Client: My target is a DUF910 family protein. What sort of site does it offer my nanobody?

Consultant: A largely helical surface, with hydrophobic side chains flanked by charged ones. Nothing here comes from an assay: structures and effects on binding are all model predictions.

Client: Here is the target: MKNFYDVQQLLKRFGHFLYMGDRMLDMEMMETEIKELYLSGLITKEEMHEALLVIRNEMVQEKKKRMKSRGLK

And the starting nanobody: QVQLVESGGGLVQPGGSLRLSCAASGFTFEDSIMNWVRQPPGKGLEWVSGISSSGSFTTYADSVEGRFTIIRDNDKKMVYLQMTSLKTEDTAVYYCARENILAFSGFGGSIDVEGQGTQVTVSS

Predicted complex (target, then binder):
């Protein structure tokens, strides 16, 4: 698991794929879905940790993009 | 009780190096994702780096990639942040933090700052 695309493909494999129209909300939903796969025994703890860390880095980059928009958000 | 105790901060010149340490107790450290976050003066928390429970997978914020290395020692229940090529913008209080894998919400609730942190000041 090396990048955000790999996490998306993992979730797609288990039928977990929703668009909420907000990239931050989509990533927060992805975190929940990854945790549920682990708790259901469908992925290993290491796979969950890799996916969560990849999502975390992507969320940080999205937050920076939003702060660069007008209003320092 | 969960305790995270950060140390190793100090005053350094730009281009300098420091190694931060985090001593953990009161939880199953070897099962947790661990992170470093920082709070620059007058700003909110900024995620810096994370490491998987085994230590085999690490991630870094773009601003520190190539300069910082996160390391863990599960036998000693320690996390480290090796910092090199320090810049003035790295000035902050640094905290280590665990990931709560049982939380269902990603709405800013996954990382809790539990220690007092360690001050890093990069100034010429």
């Amino acid at each position: 698991m090396k990048n955000f695309y790999d996490v998306q493909q993992l979730l797609k494999r288990f039928g977990h794929f929703l668009y909420m129209g907000d990239r931050m909300l989509d990533m927060e939903m992805m975190e929940t879905e990854i945790k549920e796969l682990y708790l259901s025994g469908l992925i290993t703890k290491e796979e969950m940790h890799e996916a969560l860390l990849v999502i975390r880095n992507e969320m940080v980059q999205e937050k920076k993009k939003r702060m660069k928009s007008r209003g320092l958000k | 009780q969960v305790q995270l105790v950060e140390s190793g901060g100090g005053l350094v010149q730009p281009g300098g190096s420091l190694r931060l340490s985090c001593a953990a107790s009161g939880f199953t450290f070897e099962d947790s994702i661990m992170n470093w976050v920082r709070q620059p003066p007058g700003k909110g928390l900024e995620w810096v780096s994370g490491i998987s429970s085994s230590g085999s997978f690490t991630t870094y914020a773009d601003s520190v990639e190539g300069r910082f290395t996160i390391i863990r020692d599960n036998d000693k229940k320690m996390v480290y942040l090796q910092m090199t090529s320090l810049k003035t913008e790295d000035t902050a209080v640094y905290y280590c933090a665990r990931e709560n894998i049982l939380a269902f919400s990603g709405f800013g609730g996954s990382i809790d700052v539990e220690g007092q942190g360690t001050q890093v000041t990069v100034s010429s």

Numbering is sequential along each chain, with no antibody scheme. What happens with S54F in the binder's CDR2, where serine hydrogen-bonds to target E46?

Consultant: It is predicted to be deleterious, so the starting design remains the current lead. The mutant cannot be placed reliably. Phenylalanine lacks the hydroxyl for that bond and may be too bulky.

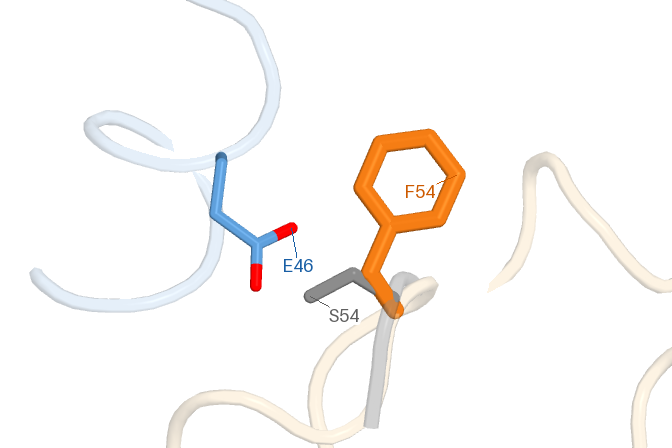
Binder swap S54F beside target E46, with the old side chain gray, the new one orange and target residues blue. Dashes in these pictures mark polar contacts in a single prediction; the discussion ignores those that don't recur across predictions.

Client: What about S53Y with T59M? Binder S53 hydrogen-bonds to target H49, and binder T59 rests on target L53.

Consultant: The modelled interface improves greatly, and this becomes the current lead. Y53 keeps a backbone hydrogen bond to H49 and lies against target K45, E46 and H49. M59 reaches target L53, V54 and N57, while binder S52 gains contact with H49. Both larger side chains probably cover more surface, but their contributions cannot be separated.

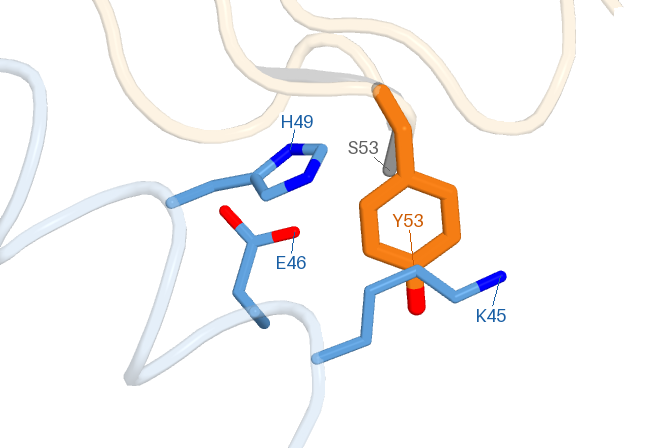
Binder swap S53Y with target K45, E46 and H49.

Client: And I33T with Y53V? Besides that tyrosine, this replaces a CDR1 isoleucine touching target H49, L52 and L53.

Consultant: The pair is predicted to be strongly deleterious and is dropped. No dependable pose emerges. Shrinking both side chains could strip away packing around H49, though either swap might dominate.

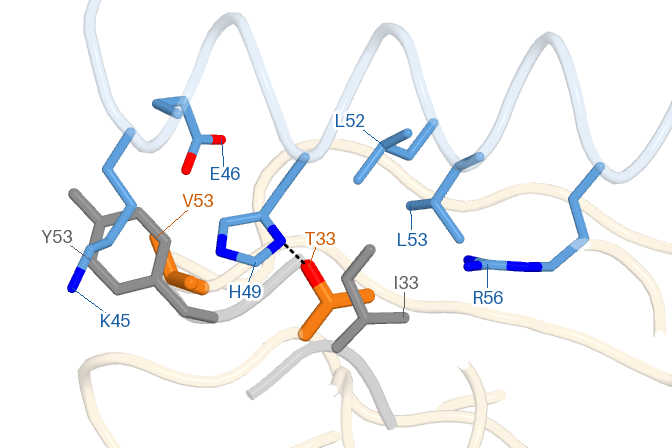
Binder swaps Y53V and I33T with target K45, E46, H49, L52, L53 and R56.

Client: Suppose that isoleucine changes through I33L, alongside I51M? Binder I51 only grazes target L53.

Consultant: This is predicted to be beneficial, and both swaps join the current lead. L33 meets the same target residues, and M51 remains peripheral. Binder E99 gains a salt bridge to target K35 and contact with target L52, and binder N100 gains a backbone hydrogen bond to K35. The pair may help indirectly, by letting CDR3 settle differently.

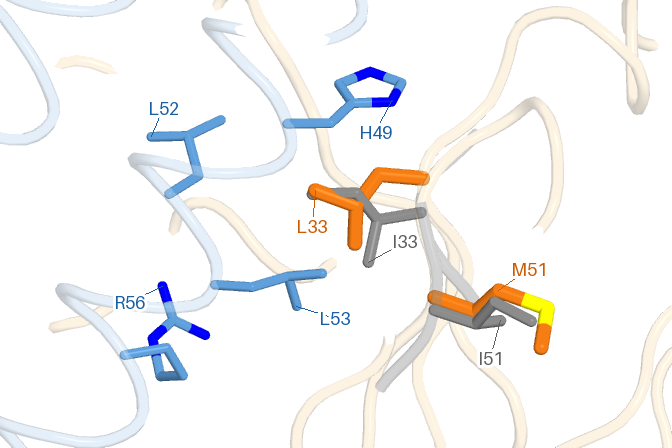
Binder swaps I33L and I51M with target H49, L52, L53 and R56.

Client: How about F57R with I101N? Binder F57 lies on target E50, L53 and V54, and I101 in CDR3 on target Y38 and M48.

Consultant: The modelled interface deteriorates, so neither is kept. R57 hydrogen-bonds to the backbone of target M1 and K2 but leaves V54. N101 hydrogen-bonds to target H49 but leaves Y38. The new polar contacts apparently fail to repay the lost hydrophobic packing.

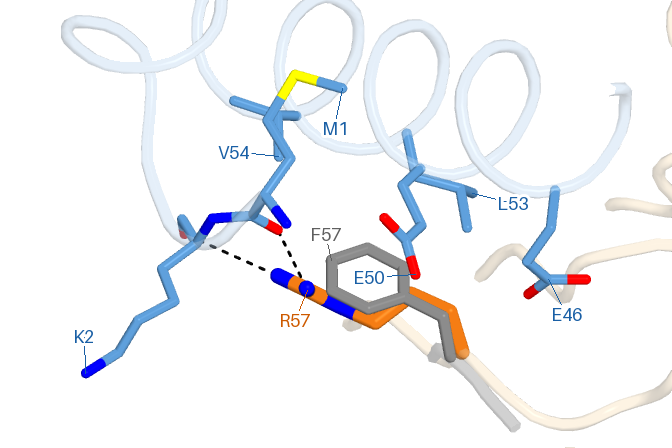
Binder swap F57R with target M1, K2, E46, E50, L53 and V54.

Client: What if that phenylalanine takes F57Y, together with N35Q? Binder N35, in the framework, just brushes target L53.

Consultant: The predicted effect is neutral, and the current lead stands. Q35 hydrogen-bonds to target R56. Y57 bonds to the backbone of target M1 and keeps E50 and L53, but loses V54. Gains and losses may cancel.

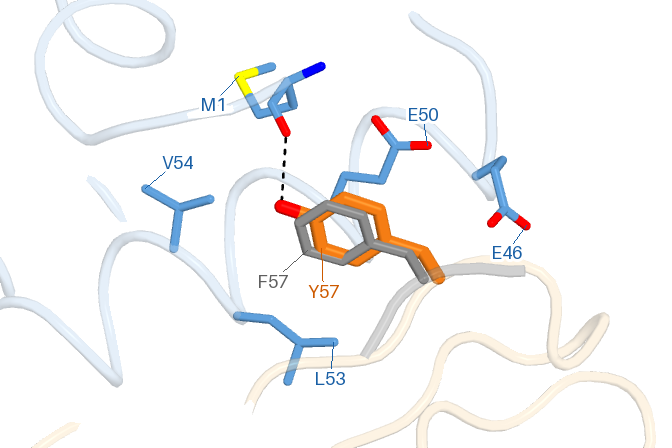
Binder swap F57Y with target M1, E46, E50, L53 and V54.

Client: And Y53I alone, replacing the ring against target K45, E46 and H49?

Consultant: The modelled interface deteriorates sharply, so tyrosine stays. I53 still touches K45 and H49, but loses E46 and the backbone hydrogen bond, and binder S52 slips off H49. Hydrophobicity alone seems insufficient, and branching close to the backbone may fit poorly here.

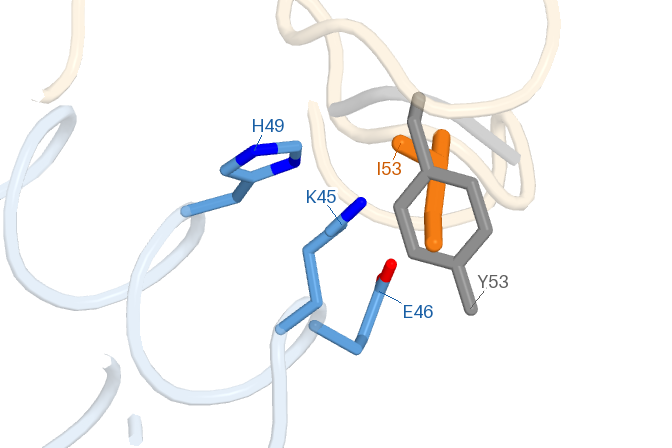
Binder swap Y53I with target K45, E46 and H49.

Client: What of M51L with F104L? Binder M51 skims target L53, while F104 in CDR3 leans on target T32 and K35.

Consultant: This mutant is predicted to be neutral and is not carried forward. L51 stays marginal, L104 trades the ring's packing for a backbone hydrogen bond to T32, and binder E99 loses target L52. Both positions appear to tolerate leucine.

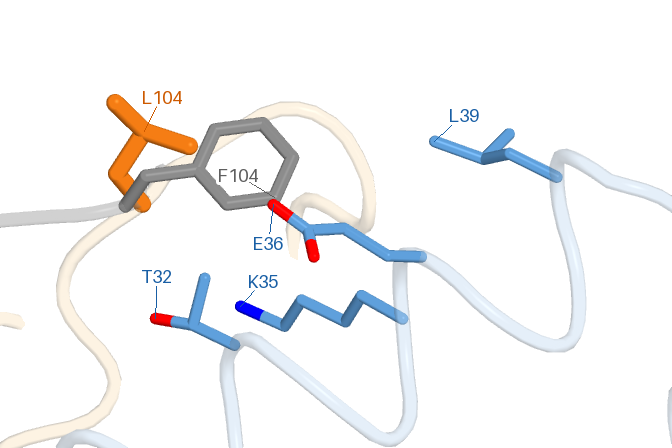
Binder swap F104L with target T32, K35, E36 and L39.

Client: What does reverting with Y53S and M59T do? Binder Y53 covers target K45, E46 and H49, and binder M59 covers target L53, V54 and N57.

Consultant: It is predicted to be deleterious, so the current lead holds. S53 hydrogen-bonds to H49 without the ring's packing, and T59 reaches only L53. The cost is smaller than for Y53I, perhaps because serine preserves the backbone hydrogen bond.

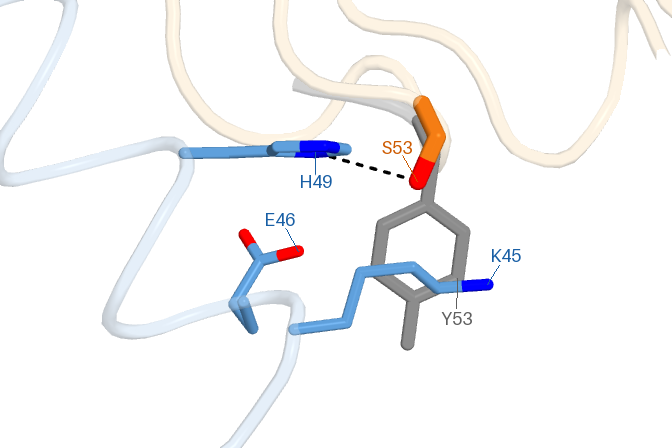
Binder swap Y53S with target K45, E46 and H49.

Client: And I111W, where the CDR3 isoleucine sits against target R56?

Consultant: The modelled interface is about as good as before, and I111 stays. Tryptophan also rests on R56 and finds no further partner, which probably explains why its size adds nothing.

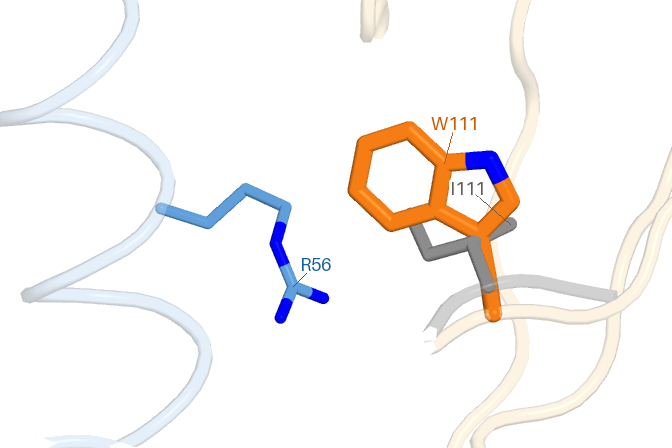
Binder swap I111W with target R56.

Client: How does Y53W fare with S56H? The tyrosine spans target K45, E46 and H49, and binder S56 hydrogen-bonds to E46.

Consultant: Together they are predicted to be neutral, and neither is adopted. W53 lies on K45 and H49, keeps the backbone bond and hydrogen-bonds to E46, which binder H56 hardly reaches. Another aromatic seems acceptable at 53, and its new bond may offset the one lost.

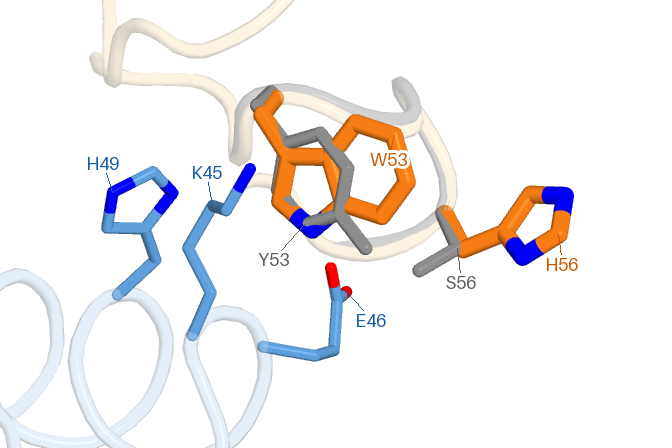
Binder swaps Y53W and S56H with target K45, E46 and H49.

Client: What about S110Q? In the current lead, that CDR3 serine hydrogen-bonds to target R56.

Consultant: The prediction is essentially unchanged, so serine remains. Q110 makes no lasting target contact, suggesting that this bond contributes little.

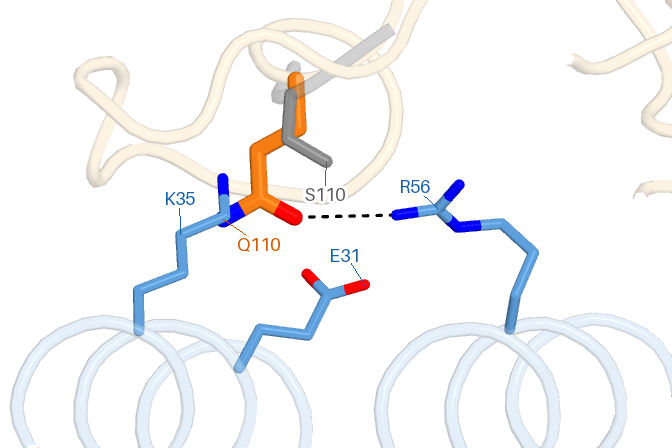
Binder swap S110Q with target E31, K35 and R56.

Client: And G50R with F104Y? Binder G50, at the foot of CDR2, is in faint contact with target L53, and binder F104 rests on target T32 and K35.

Consultant: A large deterioration is predicted, and both are discarded. The mutant has no trustworthy pose. Arginine may not fit where glycine sat, but the added hydroxyl at 104 cannot be excluded as a cause.

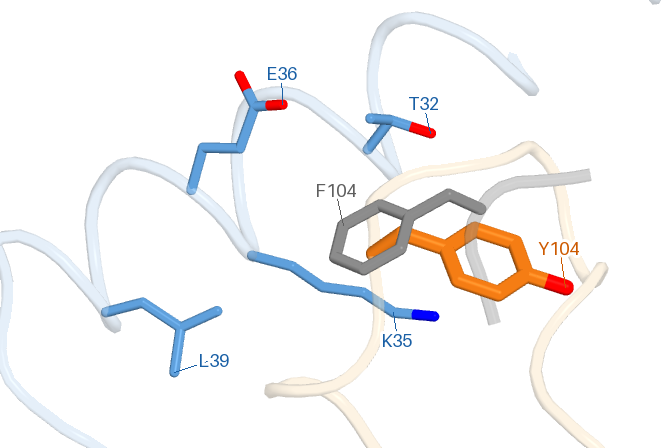
Binder swap F104Y, with the mutant laid onto the earlier design's pose, near target T32, K35, E36 and L39.

Client: What happens with N35R and G106N? Binder N35 lightly touches target L53, as binder G106 does target E28.

Consultant: The modelled interface deteriorates, leaving the current lead in place. R35 puts positive charge near target R56, binder I111 loses its contact there, and N106 finds no stable partner. Binder D31 and E99 gain packing on target K45 and K35, respectively. Repulsion plausibly outweighs that, although losing a flexible glycine could also matter.

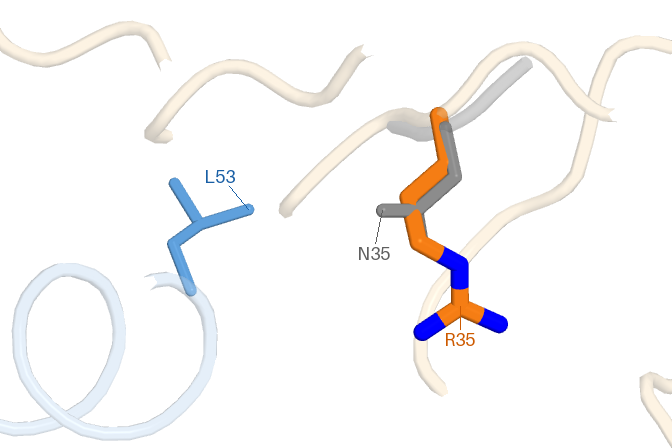
Binder swap N35R with target L53.

Client: How about L33M, where the leucine meets target H49, L52 and L53?

Consultant: It is predicted to be neutral, so leucine is retained. Methionine touches the same residues and presumably supplies equivalent hydrophobic cover.

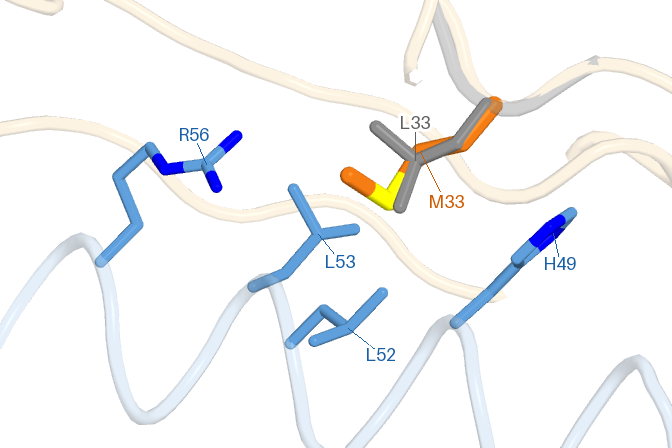
Binder swap L33M with target H49, L52, L53 and R56.

Client: And G108L? That CDR3 glycine has no consistent contact with the target.

Consultant: The swap is predicted to be beneficial and enters the current lead. L108 only grazes target R56, but neighbouring binder F107 now lies against target M24, M59 and V60. Binder L33 and E99 lose target L52, and E99 loses its bridge to target K35. Leucine may favor a loop shape that seats F107 on a hydrophobic patch, outweighing those losses.

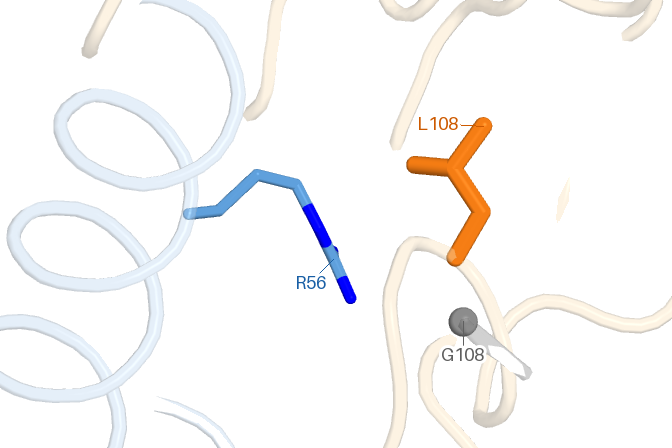
Binder swap G108L near target R56, with the old binder laid onto the new pose.

Client: What about D31W with I111W? D31 in CDR1 forms a salt bridge with target K45, and binder I111 contacts target R56.

Consultant: The modelled interface deteriorates severely, and neither is kept. W31 touches K45 without pairing with its charge, and W111 stays on R56. Binder F107 loses target K63, although binder L33 regains target L52 and binder E99 its bridge to target K35. Since I111W alone is neutral in an earlier lead, losing the D31 salt bridge is the likelier cause.

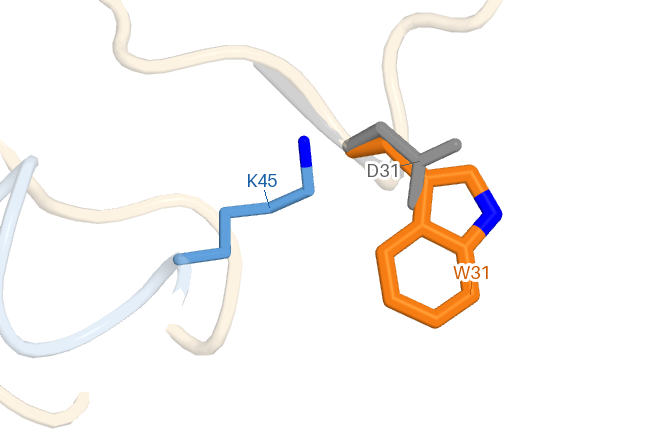
Binder swap D31W with target K45.

Client: Which design comes out best overall?

Consultant: The one carrying I33L, I51M, S53Y, T59M and G108L. Its interface is confidently modelled and predicted to be far better than the starting one. Its sequence is: QVQLVESGGGLVQPGGSLRLSCAASGFTFEDSLMNWVRQPPGKGLEWVSGMSYSGSFTMYADSVEGRFTIIRDNDKKMVYLQMTSLKTEDTAVYYCARENILAFSGFLGSIDVEGQGTQVTVSS

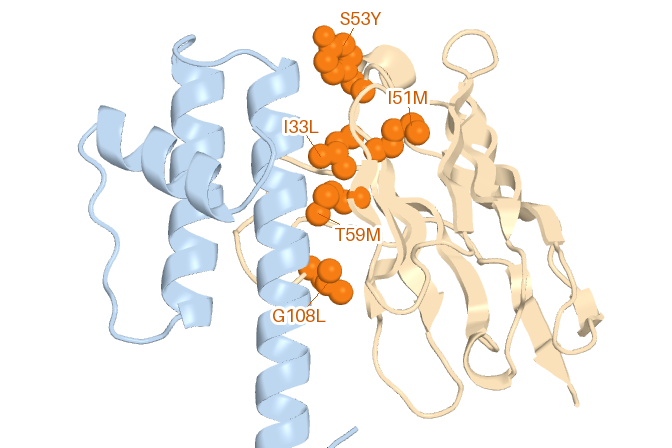
The whole final complex, with the target pale blue, the binder pale orange and side chains that differ from the start as orange spheres.

Client: So what does this target want from a binder?

Consultant: The predictions favor an aromatic at binder position 53, against target K45, E46 and H49. Around it, they favor an acidic residue at 31 for K45 and small hydrogen-bonding side chains, notably S54, for E46. Hydrophobic binder residues L33, F57 and M59 suit the surface around target L53, with binder W47 covering target R56, N57 and V60. In CDR3, they favor I101 against target Y38 and M48, E99 paired with target R56, and leucine at 108, which appears to position F107 on target M24, M59 and V60.

They disfavor isoleucine at 53 and phenylalanine at 54. Less certainly, because those swaps come in pairs, they argue against bulk at 50, positive charge at 35, removing the charge at 31, and trading hydrophobic packing for polar contacts at 57 and 101.